Q: What are the target and the starting binder?

A: The target is shikimate kinase from Cytophagales: MEFSRLIYLIGLPGSGKSSVGKVLSSKLDCDFIDLDEWIEKNEKTSIKEIFAVKGENYFRDLETHALEILSDKFVTGTVISTGGGTPCYNDNIRLLKSTGLLVYLKTDIDVLVKRIESNLTEKDNRPLFNAVDIESKYKALLRDRSSYYENAHLIVDTGRLTEIEIADLILSEIRQ

The binder is a nanobody, numbered sequentially along its chain: EVQLVESGGGLVQAGGSLRLSCVASGITSNFNGAAWYRQPPGNERDWVATILKENPFYADSVKGRFTVSRDNAKNTLYLQMNSLEPEDTATYYCWDRDERIWGQGTLVTVSS

The two are predicted to dock like this:
Amino acid sequence: MEFSRLIYLIGLPGSGKSSVGKVLSSKLDCDFIDLDEWIEKNEKTSIKEIFAVKGENYFRDLETHALEILSDKFVTGTVISTGGGTPCYNDNIRLLKSTGLLVYLKTDIDVLVKRIESNLTEKDNRPLFNAVDIESKYKALLRDRSSYYENAHLIVDTGRLTEIEIADLILSEIRQ
Amino acid sequence: EVQLVESGGGLVQAGGSLRLSCVASGITSNFNGAAWYRQPPGNERDWVATILKENPFYADSVKGRFTVSRDNAKNTLYLQMNSLEPEDTATYYCWDRDERIWGQGTLVTVSS
């Protein structure tokens, strides 16, 4: 069965948007796009460089522009993983909800902190920040962003679920 | 109720210039997010240019030749088209993001 609409994955950094998105698109037999990677390919430069040269306000406008192009272009289904801030600017929530299914991957902060700690490189064995600093940053992000995330059509508590189990949950809600 | 009306299209020789206008009635956003699209005869609609707040974005095929702008006092979106090529022949439409509406289009024909 061909899937014929857009699915957007939103959530805090590290919530598994791209990994779940890849599994989900495979199960739907449709394309997968990481929005940040698409922007970098289209601009032929990194997001880090865009921030450094043009600033964050420019990046947020570029991000909205990218969403508008992608949502207009696709007549076949695509799963799009977004950046953590994507739904929070330029009333992007309205665009996302009107052009596709908006799915919030809700991951507890303690899980996100553990993911960041386990992903540190060997040359940074003494992290520049501790678990309390990471947790504090995530709490601030969630405080600022939760109202946008909670506006999603579907909220998935990722809990202890694997990426496959999360994708299956999303599929079961779509098919209802 | 919001309506968008494009104007300024017509016949022009290759290398020439045209300025398209899109006048909005009932819009209060002053085209804070808006775009131009075009539909060549017998083809699908293509994106041309976008303006979001103060930031313009352009399709590769028009970079350096076209400029999108707006005049908030007149509720008007503009597309300045320079160095026109026959491949620019199309019906040009404006789009307003906040109201999610299209205009009716204005035809541009570029002759060799």
């Amino acid at each position: 069965m061909e899937f014929s609409r857009l699915i957007y994955l939103i959530g805090l950094p590290g919530s598994g948007k791209s990994s779940v998105g890849k599994v989900l698109s495979s199960k739907l037999d449709c394309d997968f796009i990481d929005l940040d990677e698409w922007i970098e390919k289209n601009e032929k430069t990194s997001i880090k460089e865009i921030f450094a040269v043009k600033g964050e306000n420019y990046f947020r406008d570029l991000e909205t522009h990218a969403l508008e192009i992608l949502s207009d272009k696709f007549v076949t289904g695509t799963v799009i993983s977004t950046g953590g801030g994507t739904p929070c600017y330029n009333d992007n929530i309205r665009l996302l909800k009107s052009t596709g299914l908006l799915v919030y991957l809700k991951t507890d902060i303690d899980v996100l902190v553990k993911r960041i700690e386990s992903n540190l490189t060997e040359k940074d064995n003494r992290p520049l920040f501790n678990a309390v600093d990471i947790e504090s940053k995530y709490k601030a992000l969630l405080r600022d962003r939760s109202s946008y995330y909670e506006n999603a059509h579907l909220i998935v508590d990722t809990g202890r679920l694997t990426e496959i189990e999360i994708a299956d949950l999303i599929l079961s809600e779509i098919r209802q | 109720e919001v309506q968008l009306v494009e104007s300024g299209g017509g016949l022009v020789q290759a290398g020439g210039s045209l300025r398209l206008s899109c006048v909005a009635s009932g819009i209060t956003s002053n085209f804070n997010g808006a775009a131009w699209y075009r539909q060549p005869p017998g083809n699908e609609r293509d994106w041309v240019a976008t303006i979001l707040k103060e930031n313009p974005f352009y399709a590769d095929s028009v970079k350096g030749r076209f400029t999108v702008s707006r005049d908030n006092a007149k509720n008007t979106l503009y597309l300045q088209m320079n160095s026109l090529e026959p491949e620019d022949t199309a019906t040009y439409y404006c789009w307003d993001r906040d109201e999610r509406i299209w205009g009716q289009g204005t035809l541009v024909t570029v002759s060799s």

All structures and binding effects here are computed predictions, not laboratory measurements.

Q: Where does the nanobody sit?

A: On a mostly helical patch around target D61, H65 and E68. Binder CDR2 covers target Y58, D61 and H65, framework W47 rests against target H65 and I69, and CDR3 reaches target E68, R94 and S98.

Q: Is binding better after T50->F and R97->Y, or not?

A: Not. It's predicted to be far worse, with no reliable pose. In CDR2, T50 hydrogen-bonds to target H65; in CDR3, R97 forms a salt bridge with target E68. Phenylalanine cannot make that hydrogen bond and tyrosine lacks the charge, so either could be responsible.

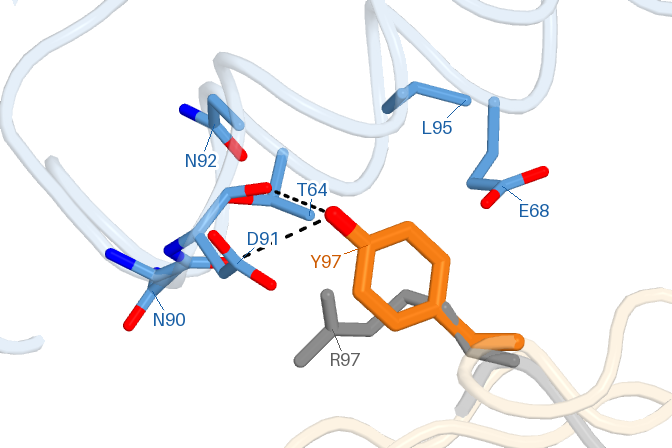
R97->Y near target T64, E68 and N90, with the old side chain gray, the new one orange and target residues blue. Throughout, dashed lines are the polar contacts of just the one model drawn; only those that persist from model to model count as bonds in the text.

Q: What would you expect from L52->S in CDR2?

A: Expect stronger binding, probably. Leucine lies against target D61, T64 and H65. Serine touches only D61, but hydrogen-bonds to its backbone. Binder T50 now packs against target H65 and the backbone of binder E54 bonds to target D61, although binder K53 loses its salt bridge and R97 a hydrogen bond. A smaller residue may let the loop settle closer. This mutant becomes the current lead.

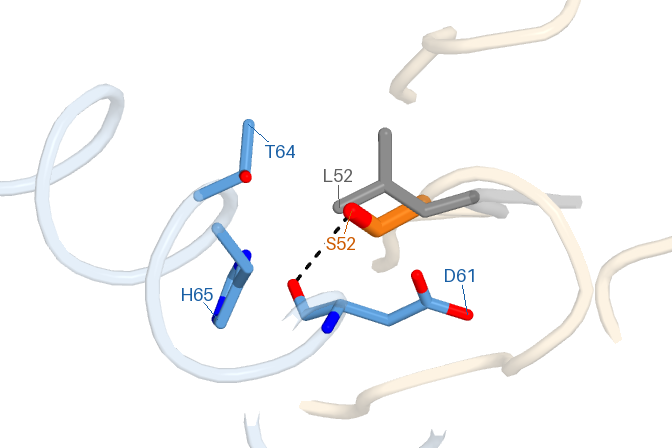
L52->S beside target D61, T64 and H65.

Q: Should N55->S with D98->S be considered a gain-of-binding mutant?

A: No, it loses heavily in the prediction and has no dependable placement. In CDR2, N55 touches target Y58 and hydrogen-bonds to target D61. In CDR3, D98 bonds to target R94 through its backbone, which serine also has. The contacts don't single out a cause.

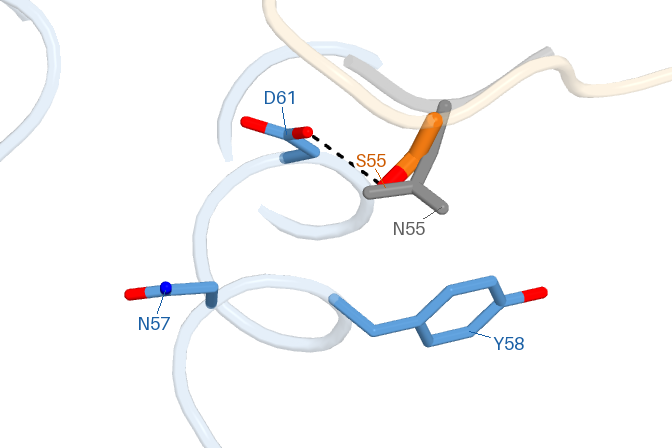
N55->S near target N57, Y58 and D61.

Q: Could S52->V with F57->W weaken the interaction?

A: Yes, it likely weakens it greatly, and no convincing complex emerges. Valine gives up the serine's hydrogen bond to target D61. Binder F57, in CDR2, nestles among target Y58, D61, L62 and H65, where tryptophan may be too large.

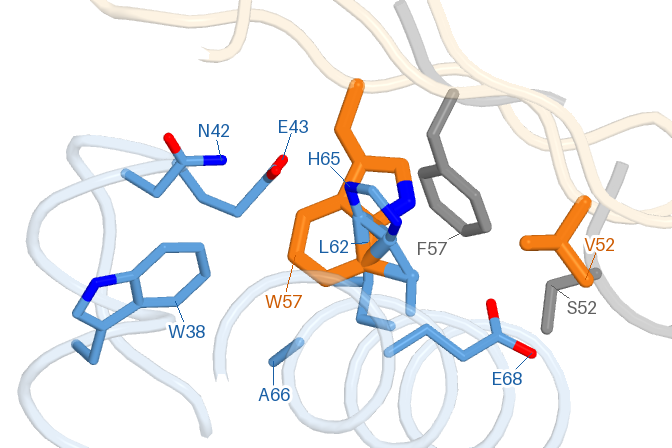
F57->W and S52->V, with target L62, H65 and E68.

Q: Would you expect E54->I with F57->M to help the binder engage?

A: No, it should hinder engagement severely, leaving the pose uncertain. Binder E54 bonds to target D61 through its backbone, so its side chain's role is unclear. Methionine at 57 stays hydrophobic but lacks the flat ring that lies against target Y58 and H65.

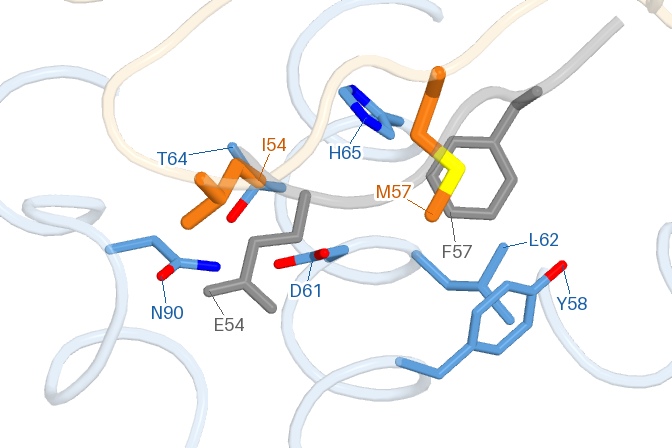
F57->M and E54->I near target Y58, D61, L62 and H65.

Q: Is binding better after F57->Q and D98->Y?

A: It's predicted to be much worse, without a trustworthy pose. Glutamine puts a polar amide where the ring meets target L62, and tyrosine adds bulk where the binder's backbone meets target R94. Their effects can't be separated.

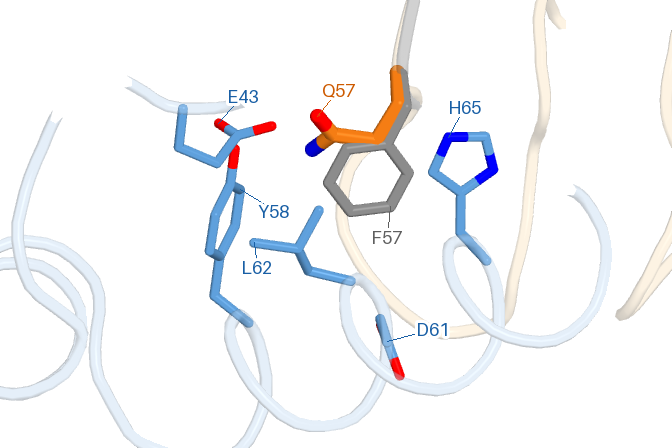
F57->Q laid onto the earlier pose, near target Y58, D61, L62 and H65.

Q: What would you expect from F57->L with R97->K?

A: Expect far weaker binding, with no settled pose. Both mutations look conservative, but leucine loses the aromatic face. Lysine keeps the charge yet lacks arginine's broad guanidinium group, and that arginine lies along target T64 and pairs with target E68. Shape may matter at either position.

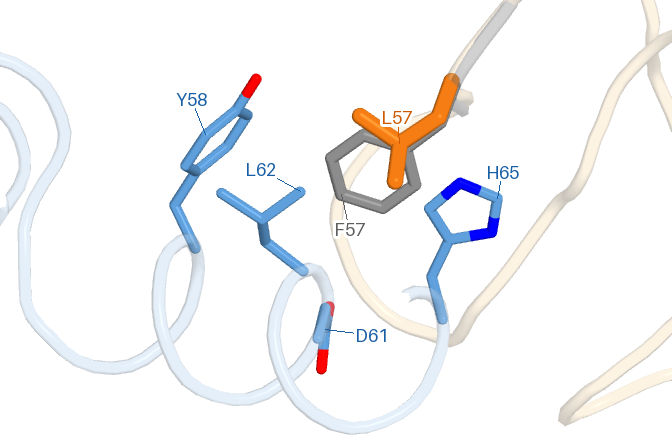
F57->L laid onto the earlier pose, among target Y58, D61, L62 and H65.

Q: Is S52->R with R100->K a gain-of-binding mutant?

A: No, the predicted loss is large and the placement unreliable. Binder R100, in CDR3, only grazes target L95, S98 and T99. That makes position 52 the likelier cause, since a long arginine must fit where serine sits close against target D61.

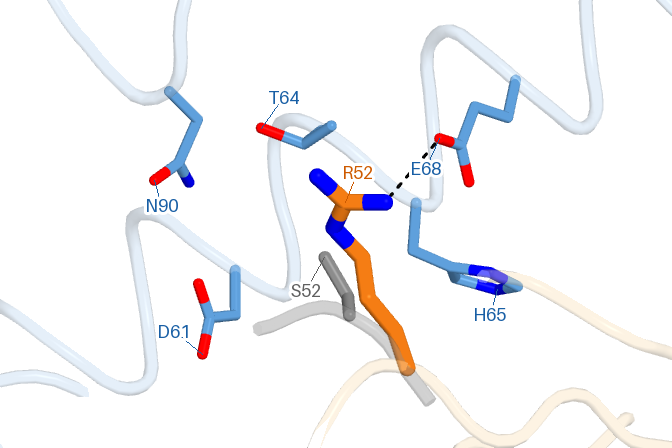
S52->R near target D61, T64, H65 and E68.

Q: Could E54->D with R97->I weaken the interaction?

A: Yes, likely by a lot; the model finds no firm pose. Aspartate keeps the charge at 54, where the contact is through the backbone. Isoleucine cannot form the salt bridge with target E68, making it the more obvious suspect.

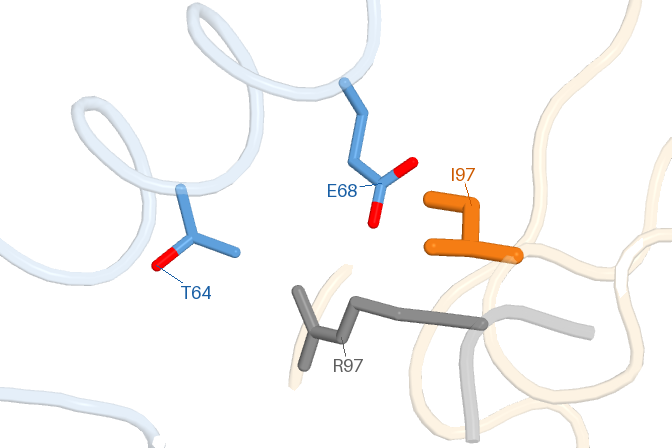
R97->I beside target T64 and E68.

Q: Would you expect R97->Q alone to help?

A: No, it should badly hinder engagement, and no credible pose remains. This isolates position 97. Glutamine is polar but shorter and neutral, so arginine's reach and charge near target T64 and E68 appear important. Losing it could also explain the earlier pairs that replace it.

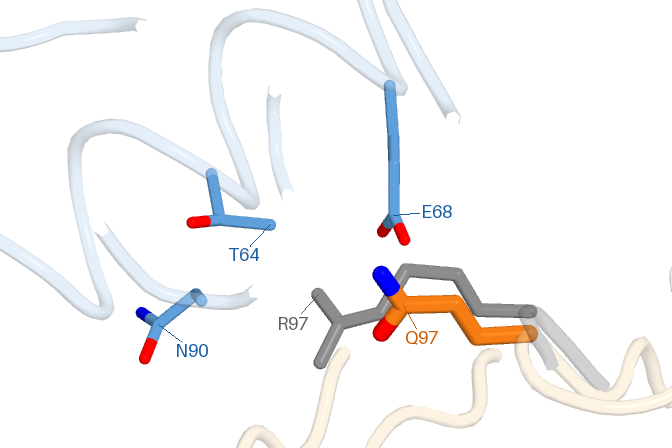
R97->Q laid onto the earlier pose, near target T64, E68 and N90.

Q: Is binding better after S52->G and F57->Y, or not?

A: Not. The prediction is far worse, with the pose in doubt. Glycine removes the side chain that bonds to target D61 and may loosen the loop. Tyrosine keeps the ring but brings a hydroxyl that the site around target L62 may not accommodate.

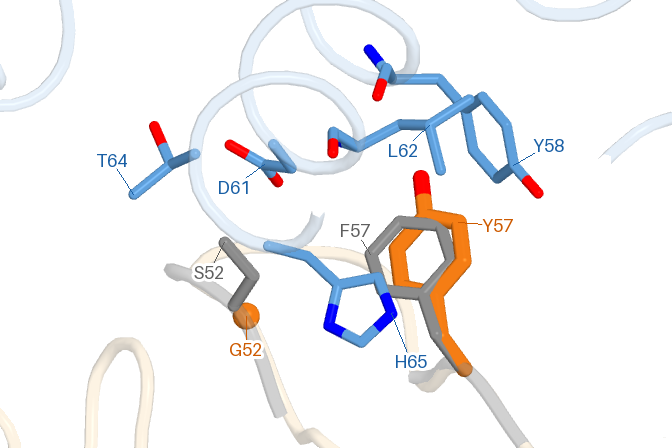
F57->Y and S52->G laid onto the earlier pose, near target Y58, D61, L62 and H65.

Q: What would you expect from E54->N with D98->V?

A: Probably much weaker binding, with no clear docking position. Both original residues bond through their backbones, to target D61 and R94 respectively, so the contacts don't explain it. Altered loop shape is one possibility.

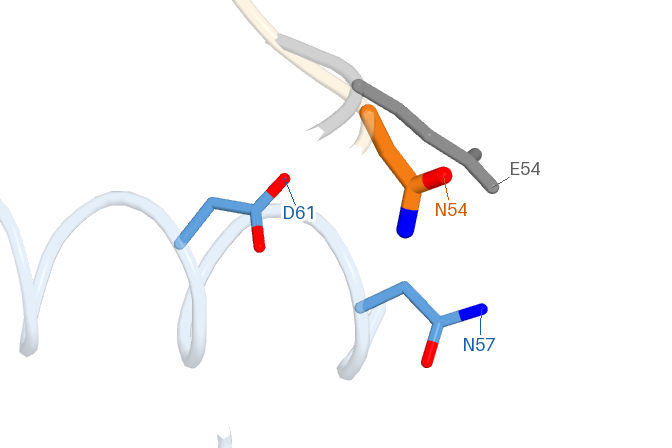
E54->N near target N57 and D61.

Q: Should S52->V with N55->S be considered a gain-of-binding mutant?

A: Yes, it's predicted to gain binding, and it becomes the current lead. Valine trades serine's hydrogen bond for packing against target D61, T64 and H65, the surface leucine covers but with less bulk. S55 preserves asparagine's contact with target Y58 and hydrogen bond to target D61, while the backbone bond from binder E54 disappears.

Neither mutation earns the credit alone. Both appear in earlier poor mutants, which shifts suspicion onto their partners there, F57->W and D98->S.

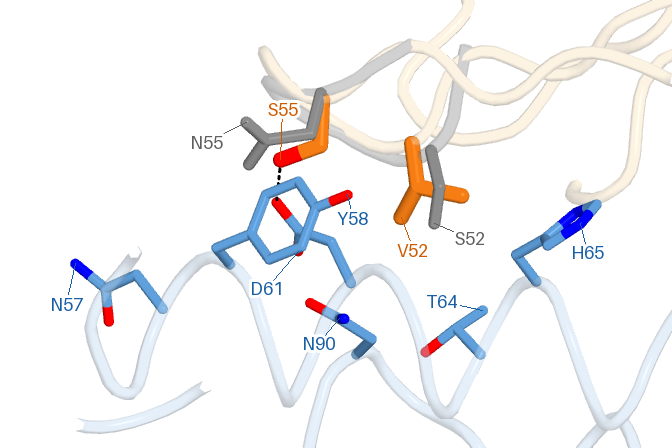
S52->V and N55->S against target Y58, D61, T64 and H65.

Q: Could V52->Y with F57->H weaken the interaction?

A: Yes, it likely weakens it sharply, with no dependable pose. Tyrosine may overcrowd valine's space against target D61, T64 and H65. Histidine offers a smaller, more polar ring than phenylalanine beside target L62.

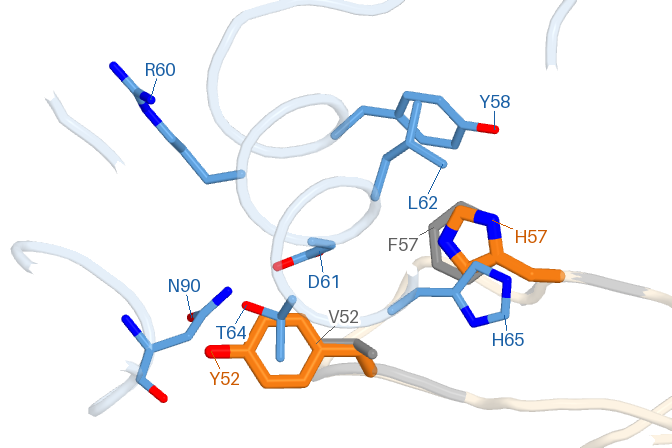
F57->H and V52->Y laid onto the earlier pose, near target Y58, D61, L62, T64 and H65.

Q: Would you expect K53->N with F57->M to help?

A: No, it should hinder engagement, and the binder is modelled in a different pose. In CDR2, K53 hydrogen-bonds to target N90, whereas asparagine finds no lasting contact. M57 lands on target I93, S147, Y148 and N151, away from the phenylalanine's site. Those new contacts apparently don't make up for the old ones.

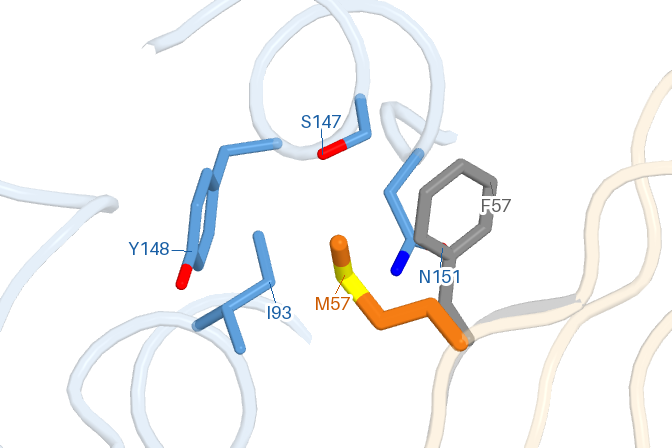
F57->M with the old binder laid onto the new pose, near target I93, S147, Y148 and N151.

Q: Is binding better after K53->R and P56->L, or not?

A: Better, yes, in the prediction, so this becomes the current lead. Arginine keeps the hydrogen bond to target N90, adds one to the backbone of target N57, and forms a salt bridge with target D61. Its guanidinium group can serve several partners at once. Neither proline nor leucine at CDR2 position 56 makes steady contact. That points to arginine, though an effect of leucine on loop shape can't be excluded.

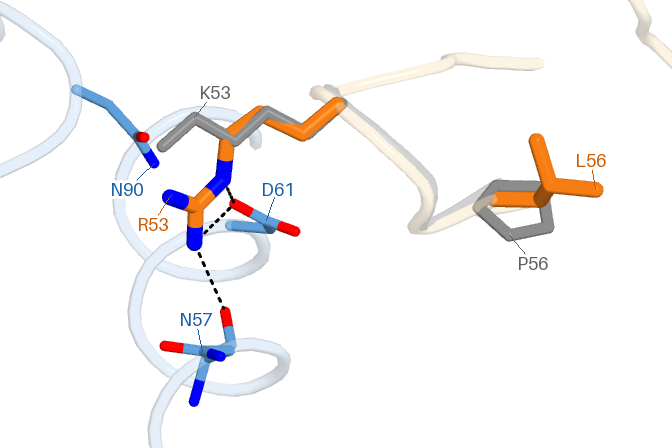
K53->R and P56->L, with target N57, D61 and N90.

Q: What would you expect from R97->Q with D98->S?

A: Expect far weaker binding and no reliable pose. In the current lead, R97 rests against target T64 and E68 without the salt bridge, so its shape may matter as well as its charge. D98 still bonds to target R94 through its backbone. R97->Q is damaging alone in an earlier lead, so this says little about serine.

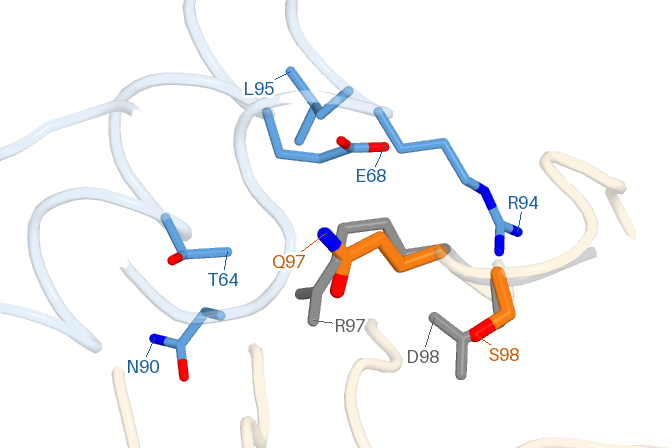
R97->Q and D98->S laid onto the earlier pose, near target T64, E68 and R94.

Q: Which design comes out best overall?

A: The one carrying L52->V, K53->R, N55->S and P56->L, all in CDR2. It is predicted to bind far better than the start, with a confidently modelled interface: EVQLVESGGGLVQAGGSLRLSCVASGITSNFNGAAWYRQPPGNERDWVATIVRESLFYADSVKGRFTVSRDNAKNTLYLQMNSLEPEDTATYYCWDRDERIWGQGTLVTVSS

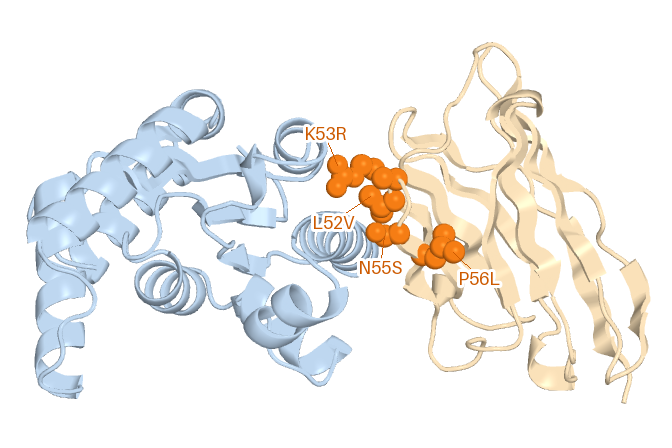
The final complex, with the target pale blue, the binder pale orange and side chains that differ from the start as orange spheres.

Q: What does this target want from a binder?

A: The predictions favor a CDR2 gathered around target D61: a compact residue such as valine at 52, arginine at 53 for the salt bridge and hydrogen bonds, and a small hydrogen-bonding residue such as serine at 55. They favor keeping phenylalanine at 57 against target Y58, L62 and H65. Every mutant replacing it fares worse, though each carries a second mutation.

In CDR3, they favor arginine at 97 against target T64 and E68 and, less certainly, aspartate at 98 beside target R94. Binder T50 and W47 hold target H65, while framework Y37 and R45 meet target D72 in the final model.

The clearest thing to avoid is losing R97. On evidence from pairs only, the predictions also discourage bulky residues at 50 or 52 and replacements for F57 or D98, even conservative-looking ones at 57.